User: The target is a recombinase family protein from Gemmiger, and the binder is a nanobody. How does the starting design sit on it?
Target sequence: MIVVECLYTSNEIEEETILREQQKRCLAAAASYGWAVRREVFEPLQLSARGMDDRTGIQTILDDVCNRRFDLLMIASMDRLSYDKEEVKAFLAEMGLNGISIFNVGSNTVTLASGWDLMAFIRQMISPENGGDAQ
Starting nanobody: QVQLVEYGGGSVQAGGYLRLSCVASGSLLDFSLTGWYRQAPGKERELVASITSGGSTDYADSVKGRFTISRDNAKNTVYLQMNSLKPEDTAVYYCAALREGEFPILYWGQGTQVTVSS

Predicted complex (target, then binder):
């Protein structure tokens, strides 16, 4: 069973609607695939506008990454991680080193970690319902 | 942003044929591996057929000799020709494609229903 963490960030002052919409999309996707949500991280504009080292929400996720506590990070789009392409690249490298992939709900794609079992993952991602597993 | 869309599903009698198409909104040349997967009600998802950018193919034993995967890079389309269809082939068929790079990206479509009646 795939275990996920979700990151929701605001880029506007009226942030509750933006954060709630991301949460709704991510949780609906996780439910449709039968994934277990371990953690949800909310970053209002005051956090998300900072450099990644100062974003305590994303740093909590990075601690879970380094300890391999989950399989898949769910985000609405890649700019939810950062608008700084070098920060995104560094974050993706850290994810890959720890075998954790990213599900982009907005594009319905997965950025794969090194060593990920592609066939097992495709079986979990393609159907909106659990596969033929009777349990 | 790349999207994959499946076409060609439908209902057919046993012994019939269908041709599925998976159309990419971007260049198919960016994908190292493309394939078709299916899921029947109450059954596990299974690989049906895959094709690499170099043309190497792989098939599930249950479809060998009956199904043919091919790709047309000019049309950004991957095809699954399904011949000698059986009721056991009834499933939702999904297209998936892997884009290579420093961080590989997996794409998949919404699926198309194939129903084979006896």
């Amino acid at each position: 069973m795939i275990v996920v963490e979700c990151l929701y960030t605001s880029n506007e002052i009226e942030e509750e609607t933006i954060l709630r919409e991301q949460q709704k999309r991510c949780l609906a996707a996780a439910a449709s695939y039968g994934w277990a949500v371990r953690r949800e991280v909310f970053e209002p504009l005051q956090l998300s506008a900072r450099g990644m080292d100062d974003r305590t929400g994303i740093q909590t996720i990075l601690d879970d990454v380094c300890n391999r506590r989950f399989d898949l990070l769910m985000i609405a789009s890649m700019d939810r991680l950062s608008y700084d392409k070098e920060e995104v690249k560094a974050f993706l490298a850290e994810m890959g080193l720890n075998g954790i992939s990213i599900f982009n709900v907005g594009s319905n794609t997965v950025t794969l970690a090194s060593g990920w079992d592609l066939m097992a993952f495709i079986r979990q991602m393609i159907s909106p319902e659990n596969g033929g597993d009777a349990q | 942003q790349v999207q994959l869309v499946e076409y060609g599903g439908g209902s057919v009698q046993a012994g019939g044929y269908l041709r599925l198409s998976c159309v990419a909104s971007g260049s198919l040349l960016d994908f190292s591996l493309t394939g078709w997967y299916r899921q029947a009600p109450g059954k596990e998802r299974e690989l049906v057929a895959s094709i690499t950018s170099g043309g190497s193919t792989d098939y599930a034993d249950s479809v060998k000799g009956r199904f043919t995967i091919s790709r047309d890079n000019a049309k950004n389309t991957v095809y699954l020709q399904m011949n000698s269809l059986k009721p056991e082939d009834t499933a939702v068929y999904y297209c998936a494609a892997l884009r290579e790079g420093e961080f590989p990206i997996l794409y998949w479509g919404q699926g198309t229903q194939v129903t084979v009646s006896s």

Expert: Everything here, poses and outcomes alike, comes from computation: the verdicts reflect how good an interface is predicted to be, and no experiment backs them. In the model, the nanobody's CDR3 runs along the target's strand at T109 to L112. Binder L106 and P104 each share a backbone-backbone H-bond with that strand, at V110 and L112. The L106 side chain reaches the target's helix residues L118, F121 and I122. Binder F103 lies on K89 and L92, beside a salt bridge from E102 to K89. Framework residue W108 covers F103, N108 and V110, while Y37, Q39, R45 and L47 touch the helix around M119 and the loop at I126 and S127.

User: The first candidate changes two CDR3 neighbors, L106F and Y107S. Is binding better after these mutations, or not?

Expert: Better, yes, by prediction, so this candidate becomes the baseline. F106 keeps the backbone pairing with V110 and still meets L118 and I122, trading F121 for L112. Y107 had rested on T109, whereas S107 only grazes T109 and N108. The pose also shifts: W108 gains a backbone H-bond to N108, and Y37 leaves M119. A larger aromatic at 106 may suit this greasy patch, but the two mutations arrive together and can't be credited separately.

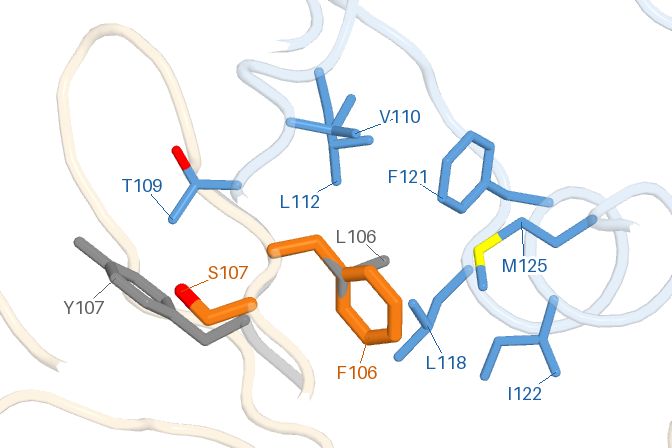
L106F and Y107S near target residues T109, V110, L112 and L118, with the old side chains in gray, the new ones in orange and the target in blue. In every panel, a dashed line is a polar contact in that particular model; the text goes by what most predictions agree on, which may be fewer bonds.

User: Assume D30I, in CDR1, and F106L were introduced. Is binding to the target predicted to drop?

Expert: Yes, predicted to drop, so the baseline stays. Residue 30 has no steady target contact as aspartate or as isoleucine. At 106, leucine keeps the V110 backbone pairing and regains F121, but gives up L112; Y37 returns to M119. The likelier reason is the loss of the aromatic ring at 106, though D30I can't be ruled out as a contributor.

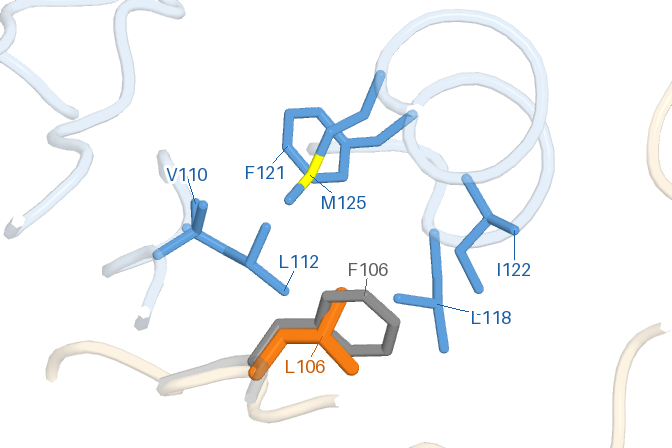
F106L beside target residues V110, L112, L118 and F121.

User: If we introduced L98F and F106Y, both in CDR3, should we expect the binder to improve?

Expert: Yes, improvement is expected, and this candidate is the new baseline. L98 had little contact with the target, while F98 lies firmly against L112 and L118. Y106 holds the V110 backbone pairing, L118 and I122, but no longer L112. Nearby, S107 gains an H-bond to T109 and I105 reaches T111. There are costs: E102 loses its salt bridge with K89, and W108 loses Y33 and its backbone H-bond to N108. The added bulk of F98 on a hydrophobic surface plausibly helps, but the pair isn't separated.

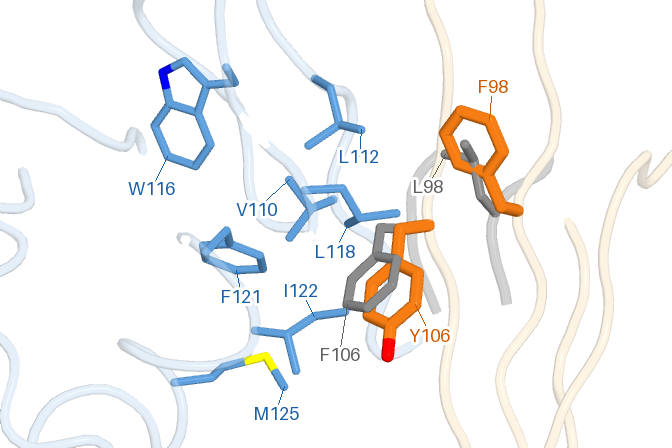
L98F and F106Y around target residues V110, L112, L118 and I122.

User: Next is P104L, at the CDR3 position paired with L112. Is binding better after it, or not?

Expert: Not. It's predicted to be much worse, and the baseline stays. L104 keeps the backbone pairing with L112 and even adds side-chain contact there. F103, Y106 and S107 pick up contacts too, on T111, V110 and T109. The visible loss is next door, where I105 comes away from T109 and T111. That alone doesn't explain so large a fall.

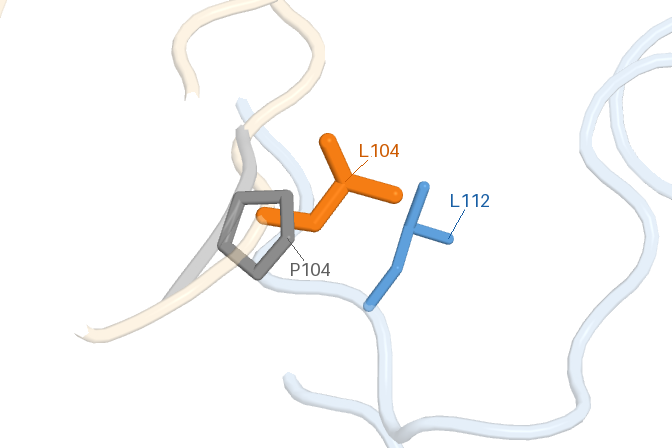
P104L next to the target's L112.

User: Assume E102I were introduced, at the CDR3 residue near K89. Is binding to the target predicted to drop?

Expert: Yes, predicted to drop, so E102 is kept. In the baseline, E102 makes only slight contact with K89, and I102 makes no steady contact at all. I105 also loses T111, while S107 gains side-chain contact with T109. A negative charge near the target's positive lysine probably suits this spot better than a neutral, greasy side chain.

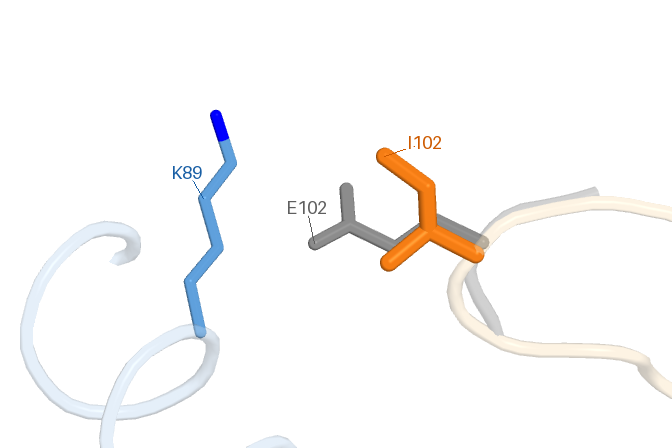
E102I near the target's K89.

User: If we introduced Y106Q, should we expect the binder to improve?

Expert: No, expect a steep decline; the baseline is unchanged. Y106 pairs with V110 through its backbone and lies on L118 and I122. With Q106 the model finds no placement it trusts, so there are no new contacts to compare. Glutamine is polar and lacks a ring, which probably makes it a poor cover for those hydrophobic side chains. As the only mutation here, it ties the predicted loss to position 106.

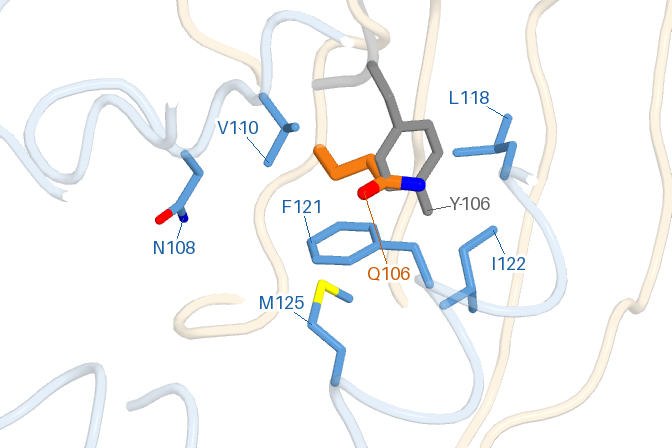
Y106Q laid onto the earlier design's pose, with target residues V110, L118, F121 and I122.

User: Y106G and S107L come together. Is binding better after these mutations, or not?

Expert: Not. It's predicted to be far worse, and the baseline holds. Before, Y106 covers L118 and I122, and S107 has its H-bond to T109. Afterward, neither residue has a reliable position. Glycine has no side chain to cover the hydrophobic pair, a likely part of the problem, but the share due to S107L is unknown.

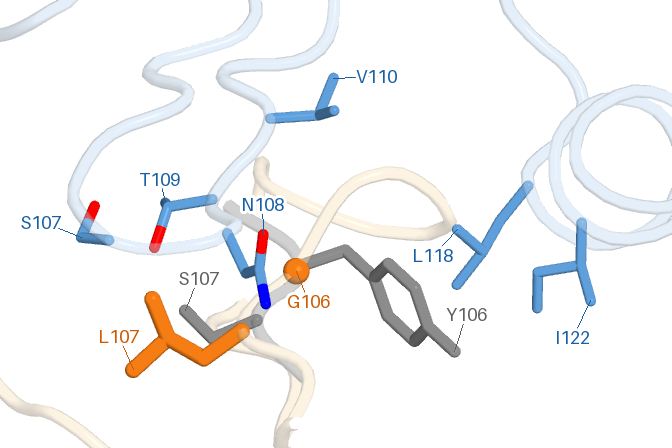
Y106G and S107L laid onto the earlier design's pose, with target residues T109, V110, L118 and I122.

User: Assume F103Y and Y106D were introduced, both in CDR3. Is binding to the target predicted to drop?

Expert: Yes, predicted to drop sharply, so neither is carried forward. In the baseline, F103 lies on K89, L92 and A93, and Y106 on L118 and I122. The model can't place the changed loop with confidence. A charged aspartate facing L118 and I122 is the more obvious mismatch; F103Y, which keeps its ring, can't be judged from this pair.

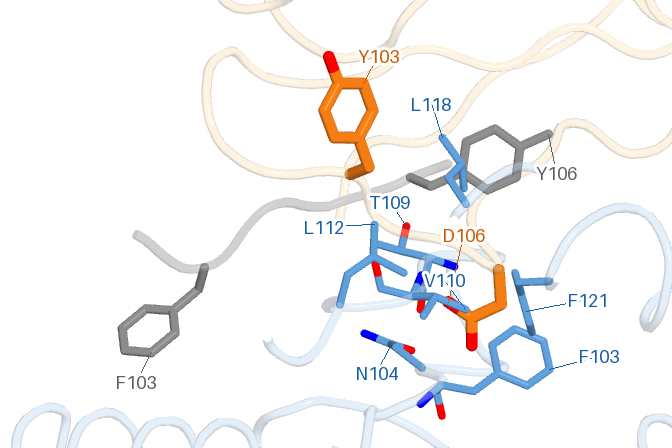
F103Y and Y106D laid onto the earlier design's pose, with target residues F103, V110, L118 and F121.

User: If we introduced E102G and Y106L, should we expect the binder to improve?

Expert: No, expect a large decline, with the baseline unchanged. E102G removes the charge near K89, and Y106L replaces the ring over L118 and I122 with a smaller greasy side chain. No trustworthy pose results. Leucine did hold position 106 in the starting design, so being hydrophobic may not be enough there, but the two mutations can't be untangled.

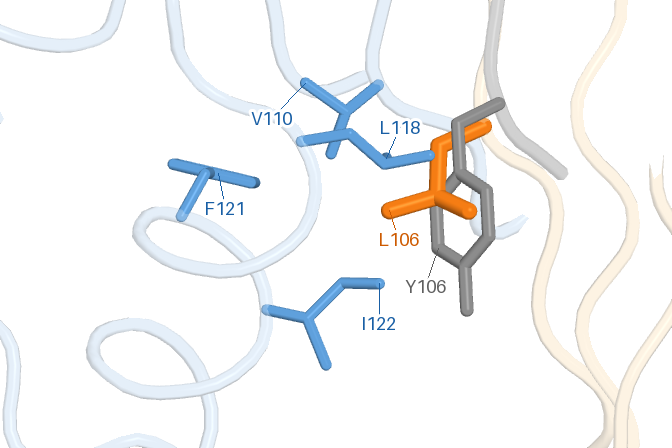
Y106L near target residues V110, L118, F121 and I122.

User: F103V and I105L change two more CDR3 side chains. Is binding better after them, or not?

Expert: Not. It's predicted to be worse, and the baseline stays. V103 loses K89, L92 and A93, keeping only a faint touch on T111. L105 still meets T109 and T111, as I105 did, and W108 regains Y33. The likelier cause is valine being too small to replace phenylalanine's cover on the helix, though I105L may contribute.

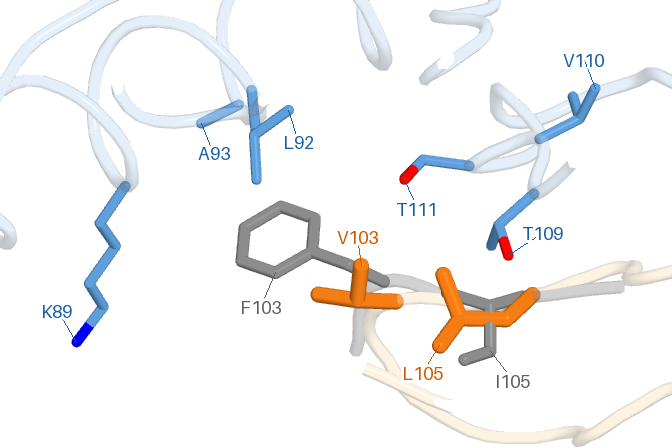
F103V and I105L near target residues K89, L92, T109 and T111.

User: Assume I105M and Y106F were introduced. Is binding to the target predicted to drop?

Expert: Yes, predicted to drop heavily, so the baseline remains. I105 had rested on T109 and T111, and Y106 on L118 and I122; now neither position is modelled reliably. The contacts don't explain this. Phenylalanine served at 106 in an earlier baseline, so the result shouldn't be read as a verdict on Y106F alone.

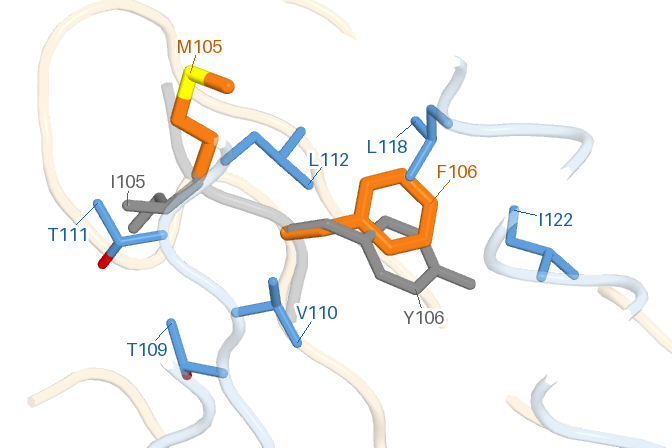
I105M and Y106F laid onto the earlier design's pose, with target residues T109, V110, T111 and L118.

User: If we introduced F103K and Y106G, should we expect the binder to improve?

Expert: No, expect a severe decline, and the baseline stands. F103 gives up its hydrophobic cover of L92 and A93, and Y106 its cover of L118 and I122. The model offers no dependable pose. K103 would also bring a positive charge toward the target's K89, a probable handicap, but Y106G is present too, so the blame can't be divided.

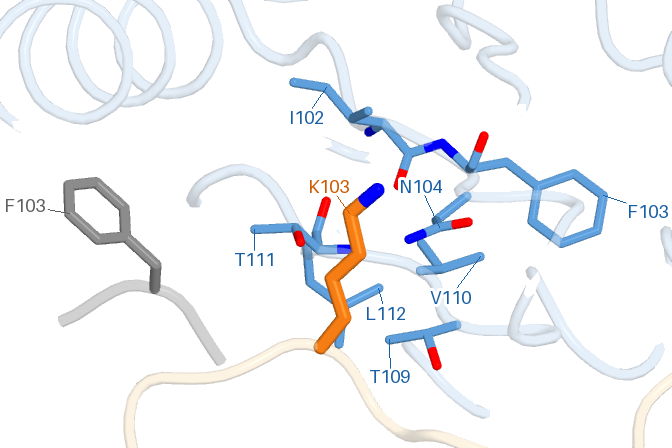
F103K and Y106G laid onto the earlier design's pose, with target residues F103, T109, V110 and L112.

User: Now I105T alone, in the middle of the CDR3 stretch. Is binding better after it, or not?

Expert: Better, yes, as predicted, and T105 joins the baseline. The listed contacts are the same before and after: both side chains lie on T109 and T111. What changes is character, since threonine is smaller and more polar than isoleucine. That may be a better match for two threonines, though the contacts themselves don't show why.

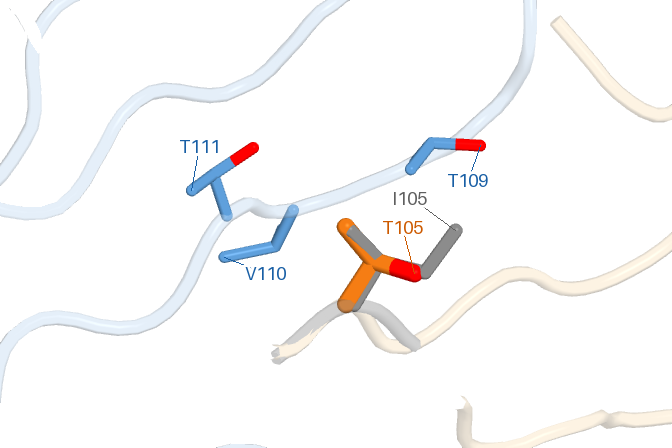
I105T facing target residues T109, V110 and T111.

User: Assume L29S were introduced, in CDR1. Is binding to the target predicted to drop?

Expert: No, it's predicted to stay level, and the baseline keeps L29. Neither the leucine nor the serine has a steady target contact, so a neutral result is unsurprising.

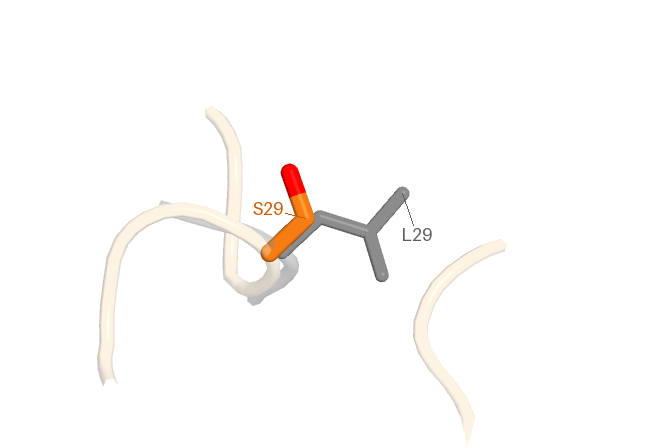
L29S in CDR1, with no target residue close enough to be drawn.

User: If we introduced F98L and Y106L, should we expect the binder to improve?

Expert: No, expect a large decline, so the baseline is kept. L98 loses L118 and only brushes L112. L106 keeps its backbone pairing with V110, L118 and I122, and adds F121. Elsewhere, S107 loses its H-bond to T109, and W108 its backbone-backbone H-bond with N108, while L47 gains M119. Two aromatic rings are replaced by smaller side chains, which probably weakens the cover, but neither change is isolated.

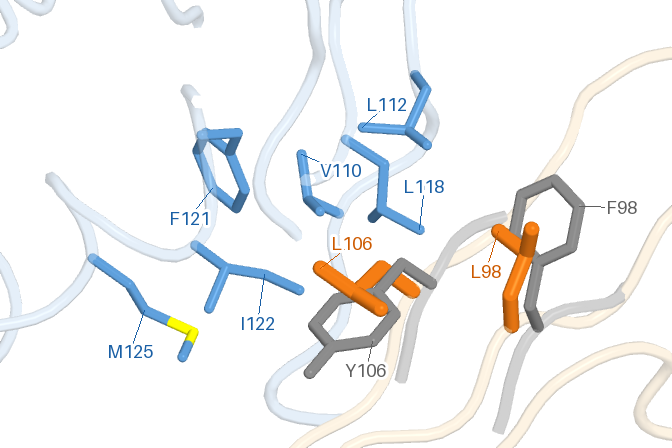
F98L and Y106L near target residues L112, L118, F121 and I122.

User: Which design comes out best overall?

Expert: The I105T candidate. It differs from the start by L98F, I105T, L106Y and Y107S, and it is predicted to be far better, with moderate confidence in its interface.
Best design: QVQLVEYGGGSVQAGGYLRLSCVASGSLLDFSLTGWYRQAPGKERELVASITSGGSTDYADSVKGRFTISRDNAKNTVYLQMNSLKPEDTAVYYCAAFREGEFPTYSWGQGTQVTVSS

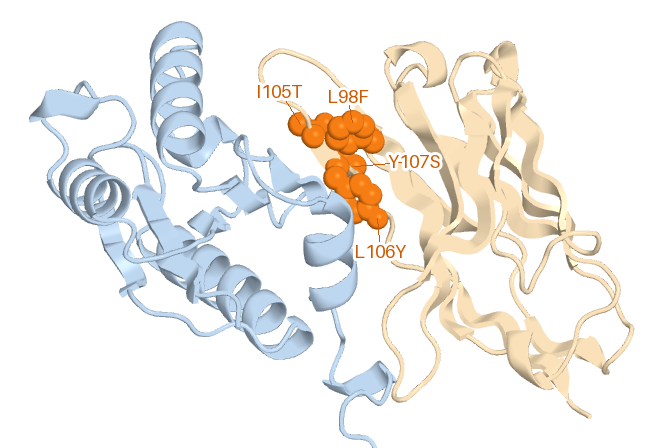
The whole final complex, with the target in pale blue, the binder in pale orange and the side chains that differ from the start as orange spheres.

User: So what does this target want from a binder?

Expert: The predictions favor a CDR3 that pairs with the strand at V110 and L112 and covers the nearby helices with aromatic rings. Position 106 wants a large aromatic over L118 and I122. Tyrosine is in the best design and phenylalanine served earlier; glutamine alone fails badly, and every candidate with leucine, glycine or aspartate put there loses, though always alongside another mutation. Position 98 favors phenylalanine against L112 and L118, again judged only in pairs.

Keep F103 on K89, L92 and A93; a small or positively charged replacement looks risky, though none was tested alone. Keep P104, and an acid at 102 near K89. At 105, facing T109 and T111, threonine is favored over isoleucine. Serine at 107 can H-bond to T109, but its own effect was never isolated. W108, never varied, touches many target residues, including Y33, F103 and V110, so it's a sensible one to leave alone. CDR1 position 29 lies outside the contacts, and changing it to serine gains nothing.